# Designing a minibinder for a bacterial cupin

The binder covers a surface of a bacterial cupin domain-containing protein made of a leucine-rich helical patch, an exposed strand and several loops bearing charged residues. It has 67 residues, arranged as a short strand followed by two helices.

Target sequence: MAIDWKREDSPKDGASALTEDTPSRPFVFDVSEIPGRTNIEILGDTEETAPLLEVLGRDLVTRTLVQTPTLCVYHETAAPGARVAPHRHGTHQVMYVLRGALFFGAKRVGPGMGYFTPDKPYSWRAGEAGAEWIEIHSGLAGIFTDPGGA

Starting binder: ELVAFRAPGKSDKENVEIAKRELARARRELARLERAGASKEALKEARRSVSDWERILEFNERLLRKQ

In silico complex, binder last:
Amino acid sequence: MAIDWKREDSPKDGASALTEDTPSRPFVFDVSEIPGRTNIEILGDTEETAPLLEVLGRDLVTRTLVQTPTLCVYHETAAPGARVAPHRHGTHQVMYVLRGALFFGAKRVGPGMGYFTPDKPYSWRAGEAGAEWIEIHSGLAGIFTDPGGA
Amino acid sequence: ELVAFRAPGKSDKENVEIAKRELARARRELARLERAGASKEALKEARRSVSDWERILEFNERLLRKQ
């Protein structure tokens, strides 16, 4: 029995009521076709958001690859010497480096290496050539400066 | 202590609606885990998620009011 699930009359997107933001079909993405956004463009530069810009810095560019309630994947670039202050996201998180380096304390994380945090606060700095990485979250990520689940 | 959530590419109004939906989801999950007698660790994480989304909703509502 063959079902053409790609037709408009295929089974609904869905899963449960909480999957409305989940894409209903598989897709291919190409980072070169996705617009990048700075932290200022994402948060705004206002009195309310200025403290957040102090934590996250202004030298990151984010491209959204996947953004759902249960999985977010972003392409990130950071300028040379960019850094973030300690923060957490409310999710489990992986950062997987493609180019350049990130430093978590004294630990250098370069191409083919990664970093994992289970919603524990962290900070980093980019190396002298900047950095480019894939960032994966177990859901929609906030920004928090408190210690979280500790 | 700072709290934020802004989904890239979403309007201020859309971010409030996302936060409401995610808060409701977090509350349902906490209730489910409570009924199931989940471990203390699982309950602590679920309560944190509720608190995080409550704070995110308040943040986004403040941003919307300042328009």

All structures here, and all gains, losses and ties, are computed rather than measured. Each design is compared with the baseline, the best design up to that point.

## The helices and the ends of the strand

What happens when the binder's Asp12 changes to Val and Glu45 to Ala? Both lie in helices, without steady target contact.

Result: Predicted binding is stronger, and this becomes the baseline. Neither new residue makes steady contact, but binder Arg6 gains bonds to target Thr62, Glu76 and Ala141. Any effect is probably indirect, and neither change can be credited alone.

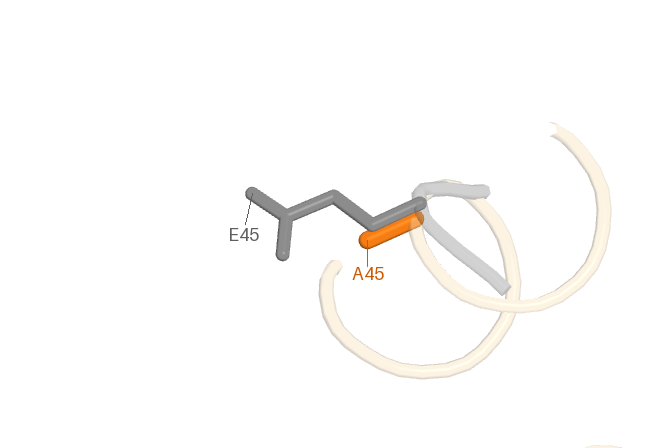
Glu45 to Ala, with the old side chain gray and the new one orange; target residues, blue in close-ups, are too distant to appear here. In every panel, a dashed line is a polar contact in that particular model; only those that persist from model to model count as bonds in the text.

How about Pro8 to Ala? This loop proline rests against target Ile42 and Tyr74.

Result: Predicted binding is about the same, so the baseline stays. Ala8 gives up that packing and makes a backbone hydrogen bond to target Gln67, perhaps an even trade.

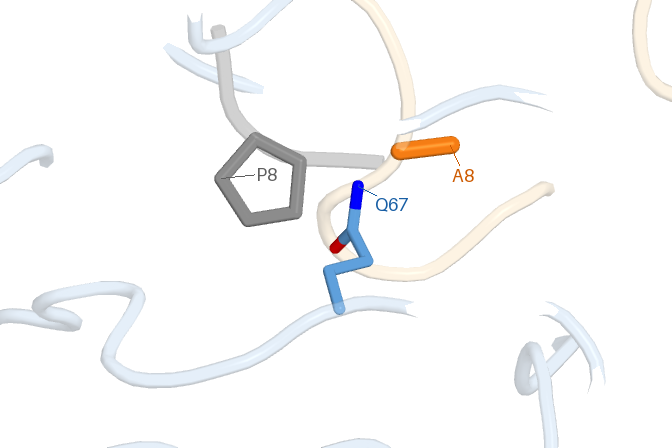
Pro8 to Ala near target Gln67, with the old binder laid onto the new pose.

What follows from Glu1 to Asn with Asn15 to Gln? Glu1 sits near the target's like-charged Asp146, while Asn15, in the first helix, has no steady partner.

Result: A large predicted gain makes this the baseline. Asn1 grazes target Thr145 and Asp146, and Gln15 brushes Ile42. Relief of charge repulsion is plausible, though either change could contribute.

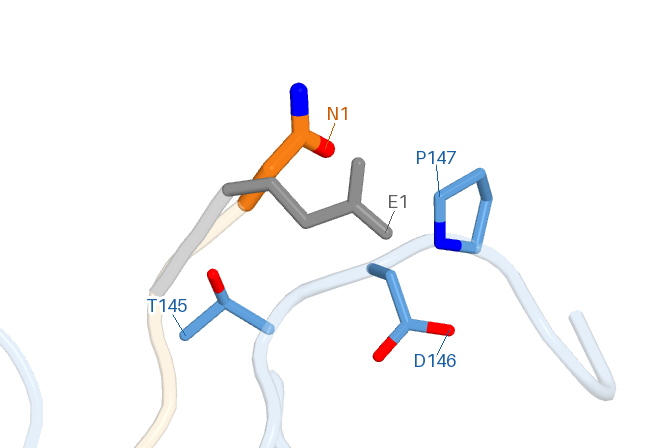
Glu1 to Asn beside target Thr145, Asp146 and Pro147.

What does Leu63 to Tyr do? This second-helix leucine lies against target Glu48.

Result: Predicted binding is much weaker, and Leu63 stays. Tyrosine reaches target Thr46 as well as Glu48, but binder Phe59 loses contact with target Leu52. The bulkier ring may nudge the helix out of place.

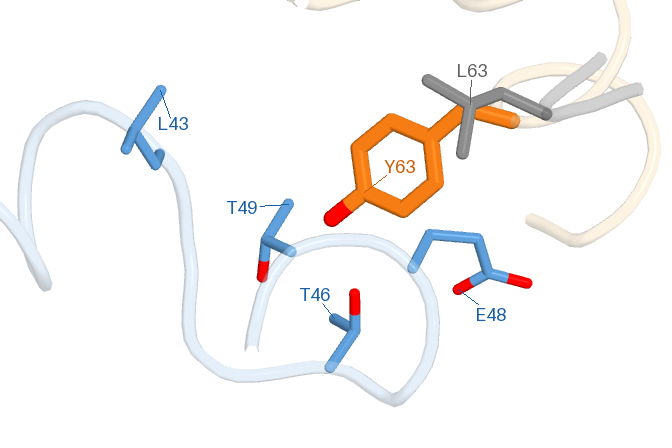
Leu63 to Tyr among target Leu43, Thr46, Glu48 and Thr49.

## The strand and its surroundings

Now, Ala4 to Gln with Arg6 to Gln? Ala4, in the strand, touches target Leu52 and Ile143. Arg6, just beyond it, hydrogen-bonds to target Thr62 and forms salt bridges with Glu76 and Glu135.

Result: This is expected to be a much weaker binder and is dropped. Both positions keep their backbone bonds to the target, but Gln6 loses the salt bridges and the Thr62 bond. Gln4 puts a polar group against target Leu43 and Leu52. Either could be costly.

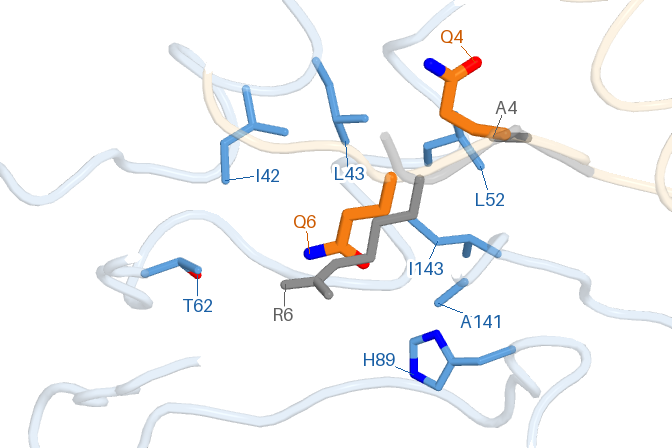
Arg6 to Gln and Ala4 to Gln, with target Ile42, Leu43, Leu52, Thr62 and Ile143.

What about Ala7 to Ser and Arg48 to Ser? Ala7 skims target Ile42 and Gln67. Arg48, in the second helix, pairs with target Asp119 and touches Gly148, close to the like-charged Arg88.

Result: The predicted loss is large, and the baseline holds. Ser7 only grazes Gln67, while Ser48 bonds to the target's Gly149 backbone without reaching Asp119. Binder Leu2 also loses a backbone bond and packing with target Thr145, so the disturbance seems to spread.

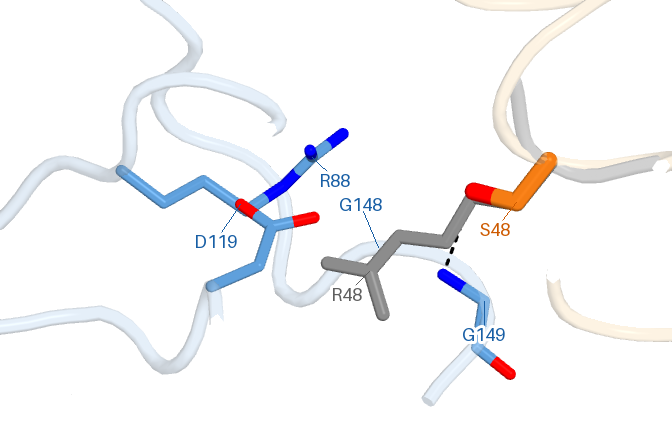
Arg48 to Ser near target Arg88, Asp119, Gly148 and Gly149.

How do Phe5 to Tyr and Glu22 to Leu fare? From the strand and first helix respectively, both touch target Leu140.

Result: Predicted binding is far weaker, so neither is kept. Tyr5 leaves Leu140 for target residues 141 to 143, while Leu22 touches Leu140 and Pro69. The added hydroxyl may displace the ring, but the two changes cannot be separated.

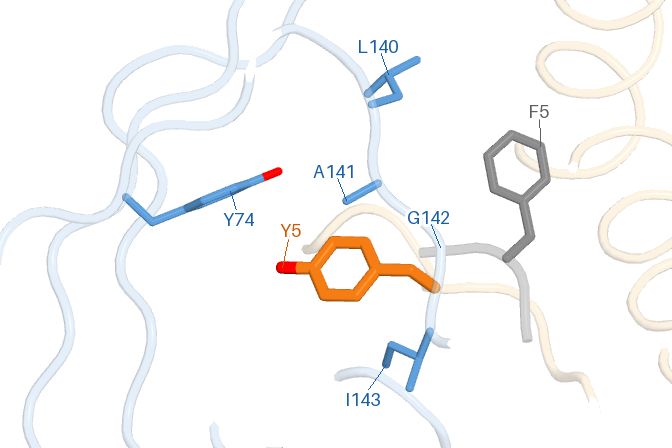
Phe5 to Tyr beside target Tyr74 and Leu140 through Ile143.

What comes of Asn1 to Val? The asparagine only brushes target Thr145 and Asp146.

Result: There is a predicted loss, and Asn1 stays. Valine packs against Asp146, where a nonpolar side chain probably suits the carboxylate less well than an amide does.

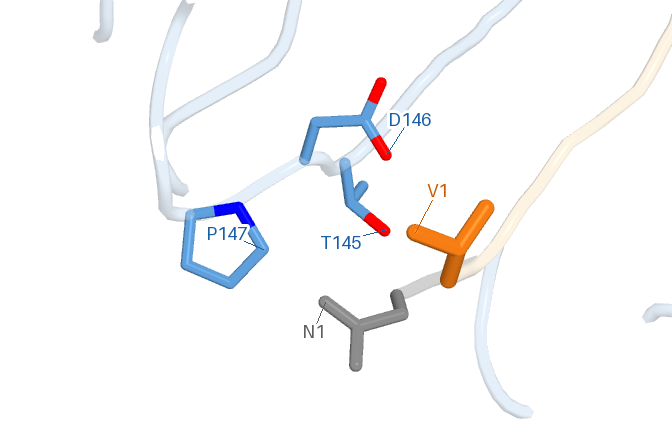
Asn1 to Val near target Thr145, Asp146 and Pro147.

And Arg6 to Ser with Glu22 to Tyr? Arg6 reaches target Thr62, Glu76 and Glu135, and Glu22 leans on Leu140.

Result: A much weaker binder is expected, leaving the baseline unchanged. Ser6 makes only glancing contacts, while Tyr22 packs against target Pro69 and Leu140. Serine probably leaves the pocket underfilled, though the tyrosine may also matter.

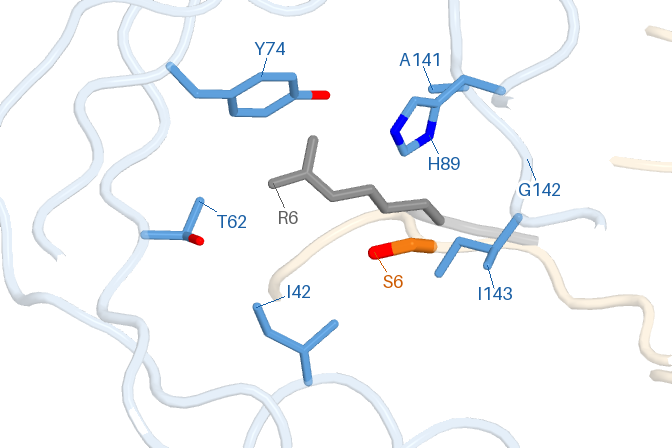
Arg6 to Ser amid target Ile42, Thr62, Tyr74, Ala141 and Ile143.

What if Asn1 and Ala45 both return to Glu? Asn1 lightly touches target Thr145 and Asp146, and Ala45 has no steady contact.

Result: Predicted binding is weaker, and both returns are dropped. Neither glutamate finds a steady partner. Extra negative charge may be unwelcome near this acidic surface, but the contacts do not settle it.

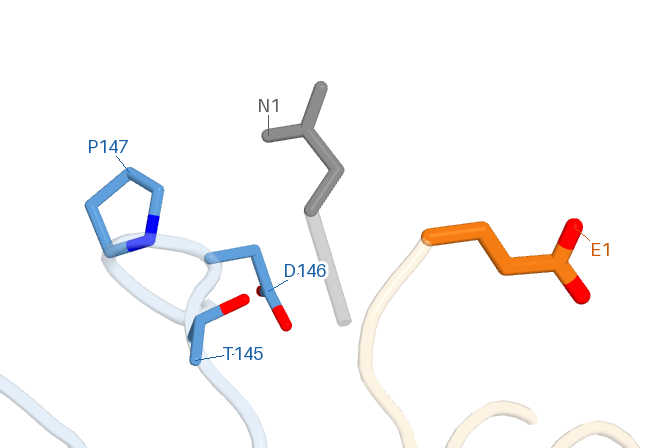
Asn1 to Glu near target Thr145, Asp146 and Pro147.

How does Arg6 to Lys with Glu22 to Gly compare? Arg6 pairs with two target glutamates and bonds to Thr62, while Glu22 touches Leu140.

Result: A large predicted loss leaves the baseline in place. Lys6 retains both salt bridges but not the Thr62 bond. Gly22 loses its contact and may loosen the helix. Keeping the charge at position 6 is not enough in this pairing.

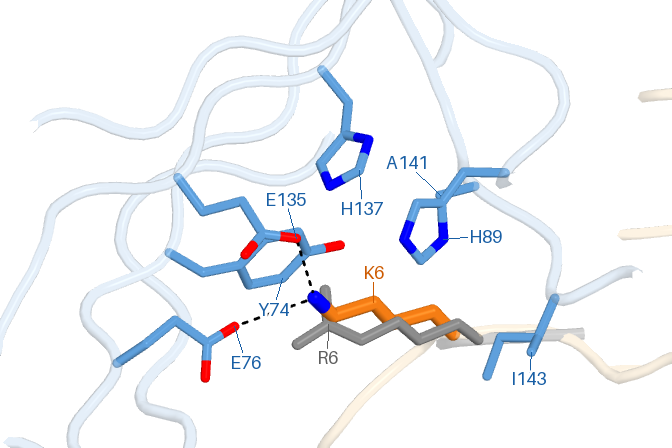
Arg6 to Lys with target Tyr74, Glu76, Glu135, Ala141 and Ile143.

## The helical patch

What follows Lys10 to Glu and Phe59 to Met? Loop residue Lys10 grazes target Gln67. Phe59, in the second helix, covers target Glu48, Thr49 and Leu52.

Result: Predicted binding is much weaker, and the design is discarded. The model cannot place it reliably, so its contacts are unknown. Losing the ring or reversing the charge could be responsible.

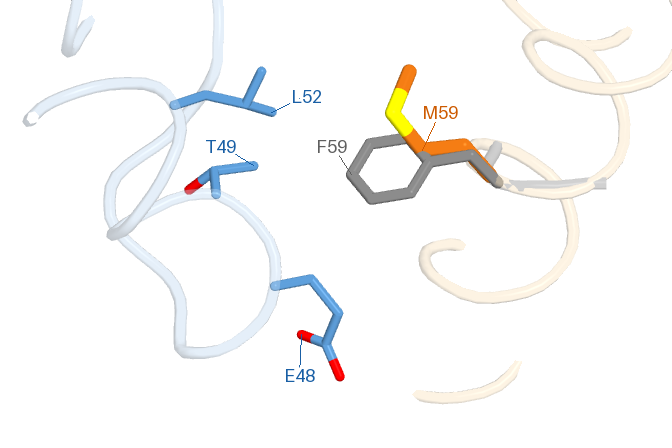
Phe59 to Met near target Glu48, Thr49 and Leu52, with the variant laid onto the earlier pose.

What of Ala4 to Glu? The alanine's methyl group nestles against target Leu52 and Ile143.

Result: The predicted loss is large, so Ala4 remains. Glu4 keeps the backbone bond to Ile143 but loses the packing, and binder Arg6 parts from target Glu135. Together with the Gln4 design, this suggests a spot unsuited to long polar side chains.

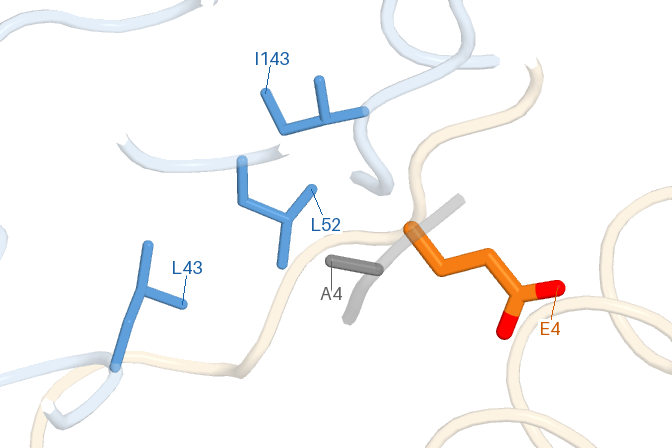
Ala4 to Glu beside target Leu43, Leu52 and Ile143.

Next, Leu2 to Tyr with Asp52 to Val? Leu2 touches target Pro51 and Leu52 and hydrogen-bonds to Thr145. The binder's Asp52 pairs with target Arg88 and rests on Phe144.

Result: This is expected to be a far weaker binder and is set aside. No trustworthy placement emerges, so crowding at position 2 and loss of the salt bridge remain only possibilities.

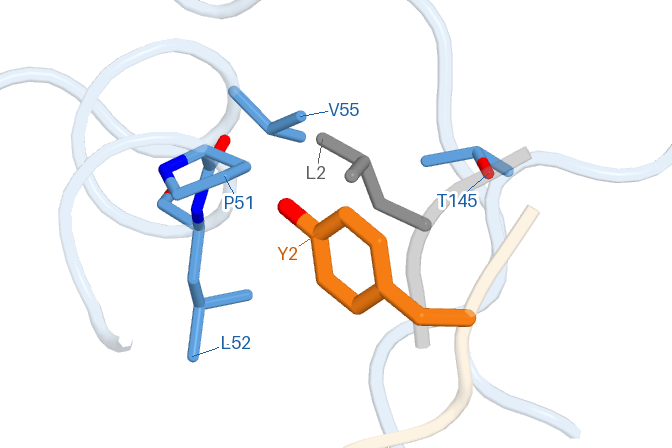
Leu2 to Tyr near target Pro51, Leu52, Val55 and Thr145.

## The pocket and neighboring loops

What does Arg6 to Trp bring? Arginine engages target Thr62, Glu76 and Glu135, packs against Ile143 and makes a backbone bond to Ala141.

Result: Predicted binding is stronger, and this becomes the baseline. Trp6 keeps the backbone bond and packs against target Ile42, Leu43, Leu56, Tyr74 and residues 141 to 143. Filling this largely hydrophobic pocket apparently outweighs the lost salt bridges. Glutamine, serine and lysine offer no comparable surface.

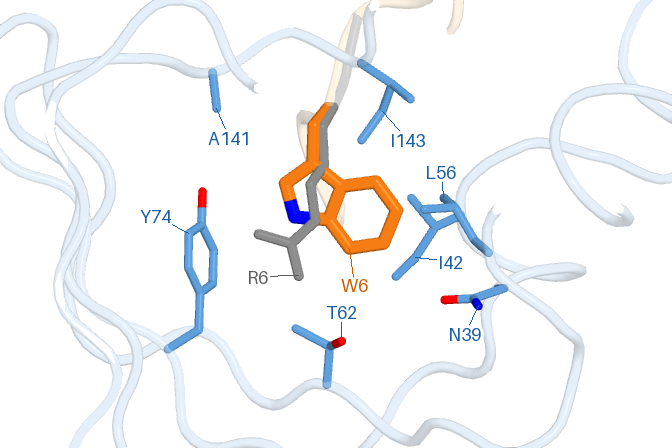
Arg6 to Trp among target Ile42, Leu56, Tyr74, Ala141 and Ile143.

How about Arg21 to Met with Arg48 to Leu? Arg21, in the first helix, pairs with target Glu20 and Asp21. Arg48 pairs with target Asp119, near Arg88.

Result: Predicted binding is essentially unchanged, and the baseline stays. Met21 has no steady contact, while Leu48 packs against target Arg88 and Gly148. New packing and reduced repulsion, neither of which need accompany just any substitution, may offset the lost salt bridges.

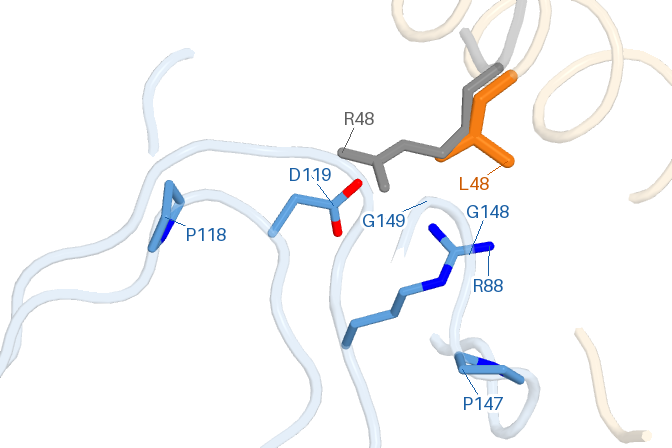
Arg48 to Leu near target Arg88, Asp119 and Gly148.

What happens with Phe5 to Asn and Arg55 to Pro? Phe5 rests on target Leu140, and Arg55, in the second helix, pairs with target Asp146.

Result: Predicted binding is much weaker, and neither change is kept. Asn5 only skims the target and Pro55 has no steady contact. Proline may also distort the helix.

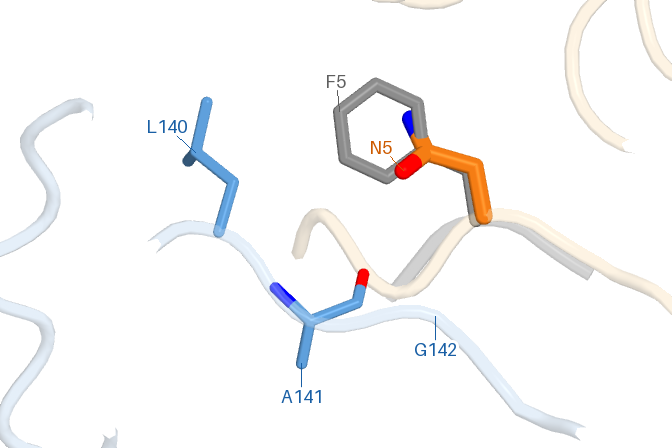
Phe5 to Asn beside target Leu140, Ala141 and Gly142.

## The whole interface

The best design carries Asn1, Trp6, Val12, Gln15 and Ala45. Its predicted binding is much stronger than the starting binder's, and its interface is modelled with confidence.

Final binder: NLVAFWAPGKSVKEQVEIAKRELARARRELARLERAGASKEALKAARRSVSDWERILEFNERLLRKQ

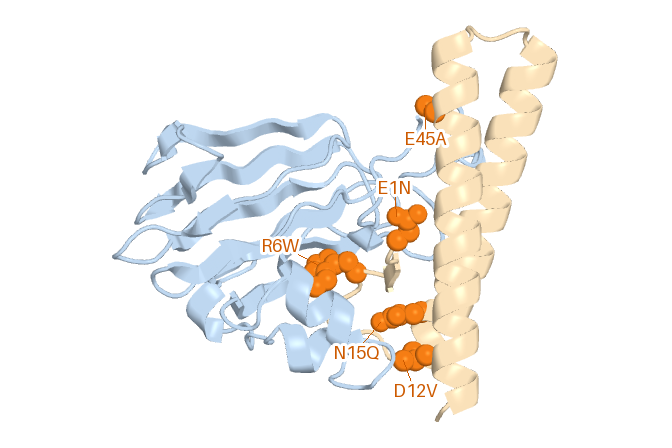
The final complex, with the target pale blue, the binder pale orange and side chains that differ from the start as orange spheres.

The predictions favor a binder strand that pairs through its backbone with target Ala141, Ile143 and Thr145. Single changes support a large aromatic in the pocket at binder position 6, small nonpolar alanine at 4, a neutral amide at 1, and leucine over tyrosine at 63.

Paired changes more tentatively support keeping binder Leu2 and Phe59 against target Leu52, Phe5 and Glu22 against Leu140, and the salt bridges from Asp52 and Arg55. Binder Pro8 appears replaceable, as do Arg21 and Arg48 when changed together to Met and Leu. The predictions disfavor long polar side chains at position 4, short ones at 6, valine or probably an acid at 1, and proline within the second helix.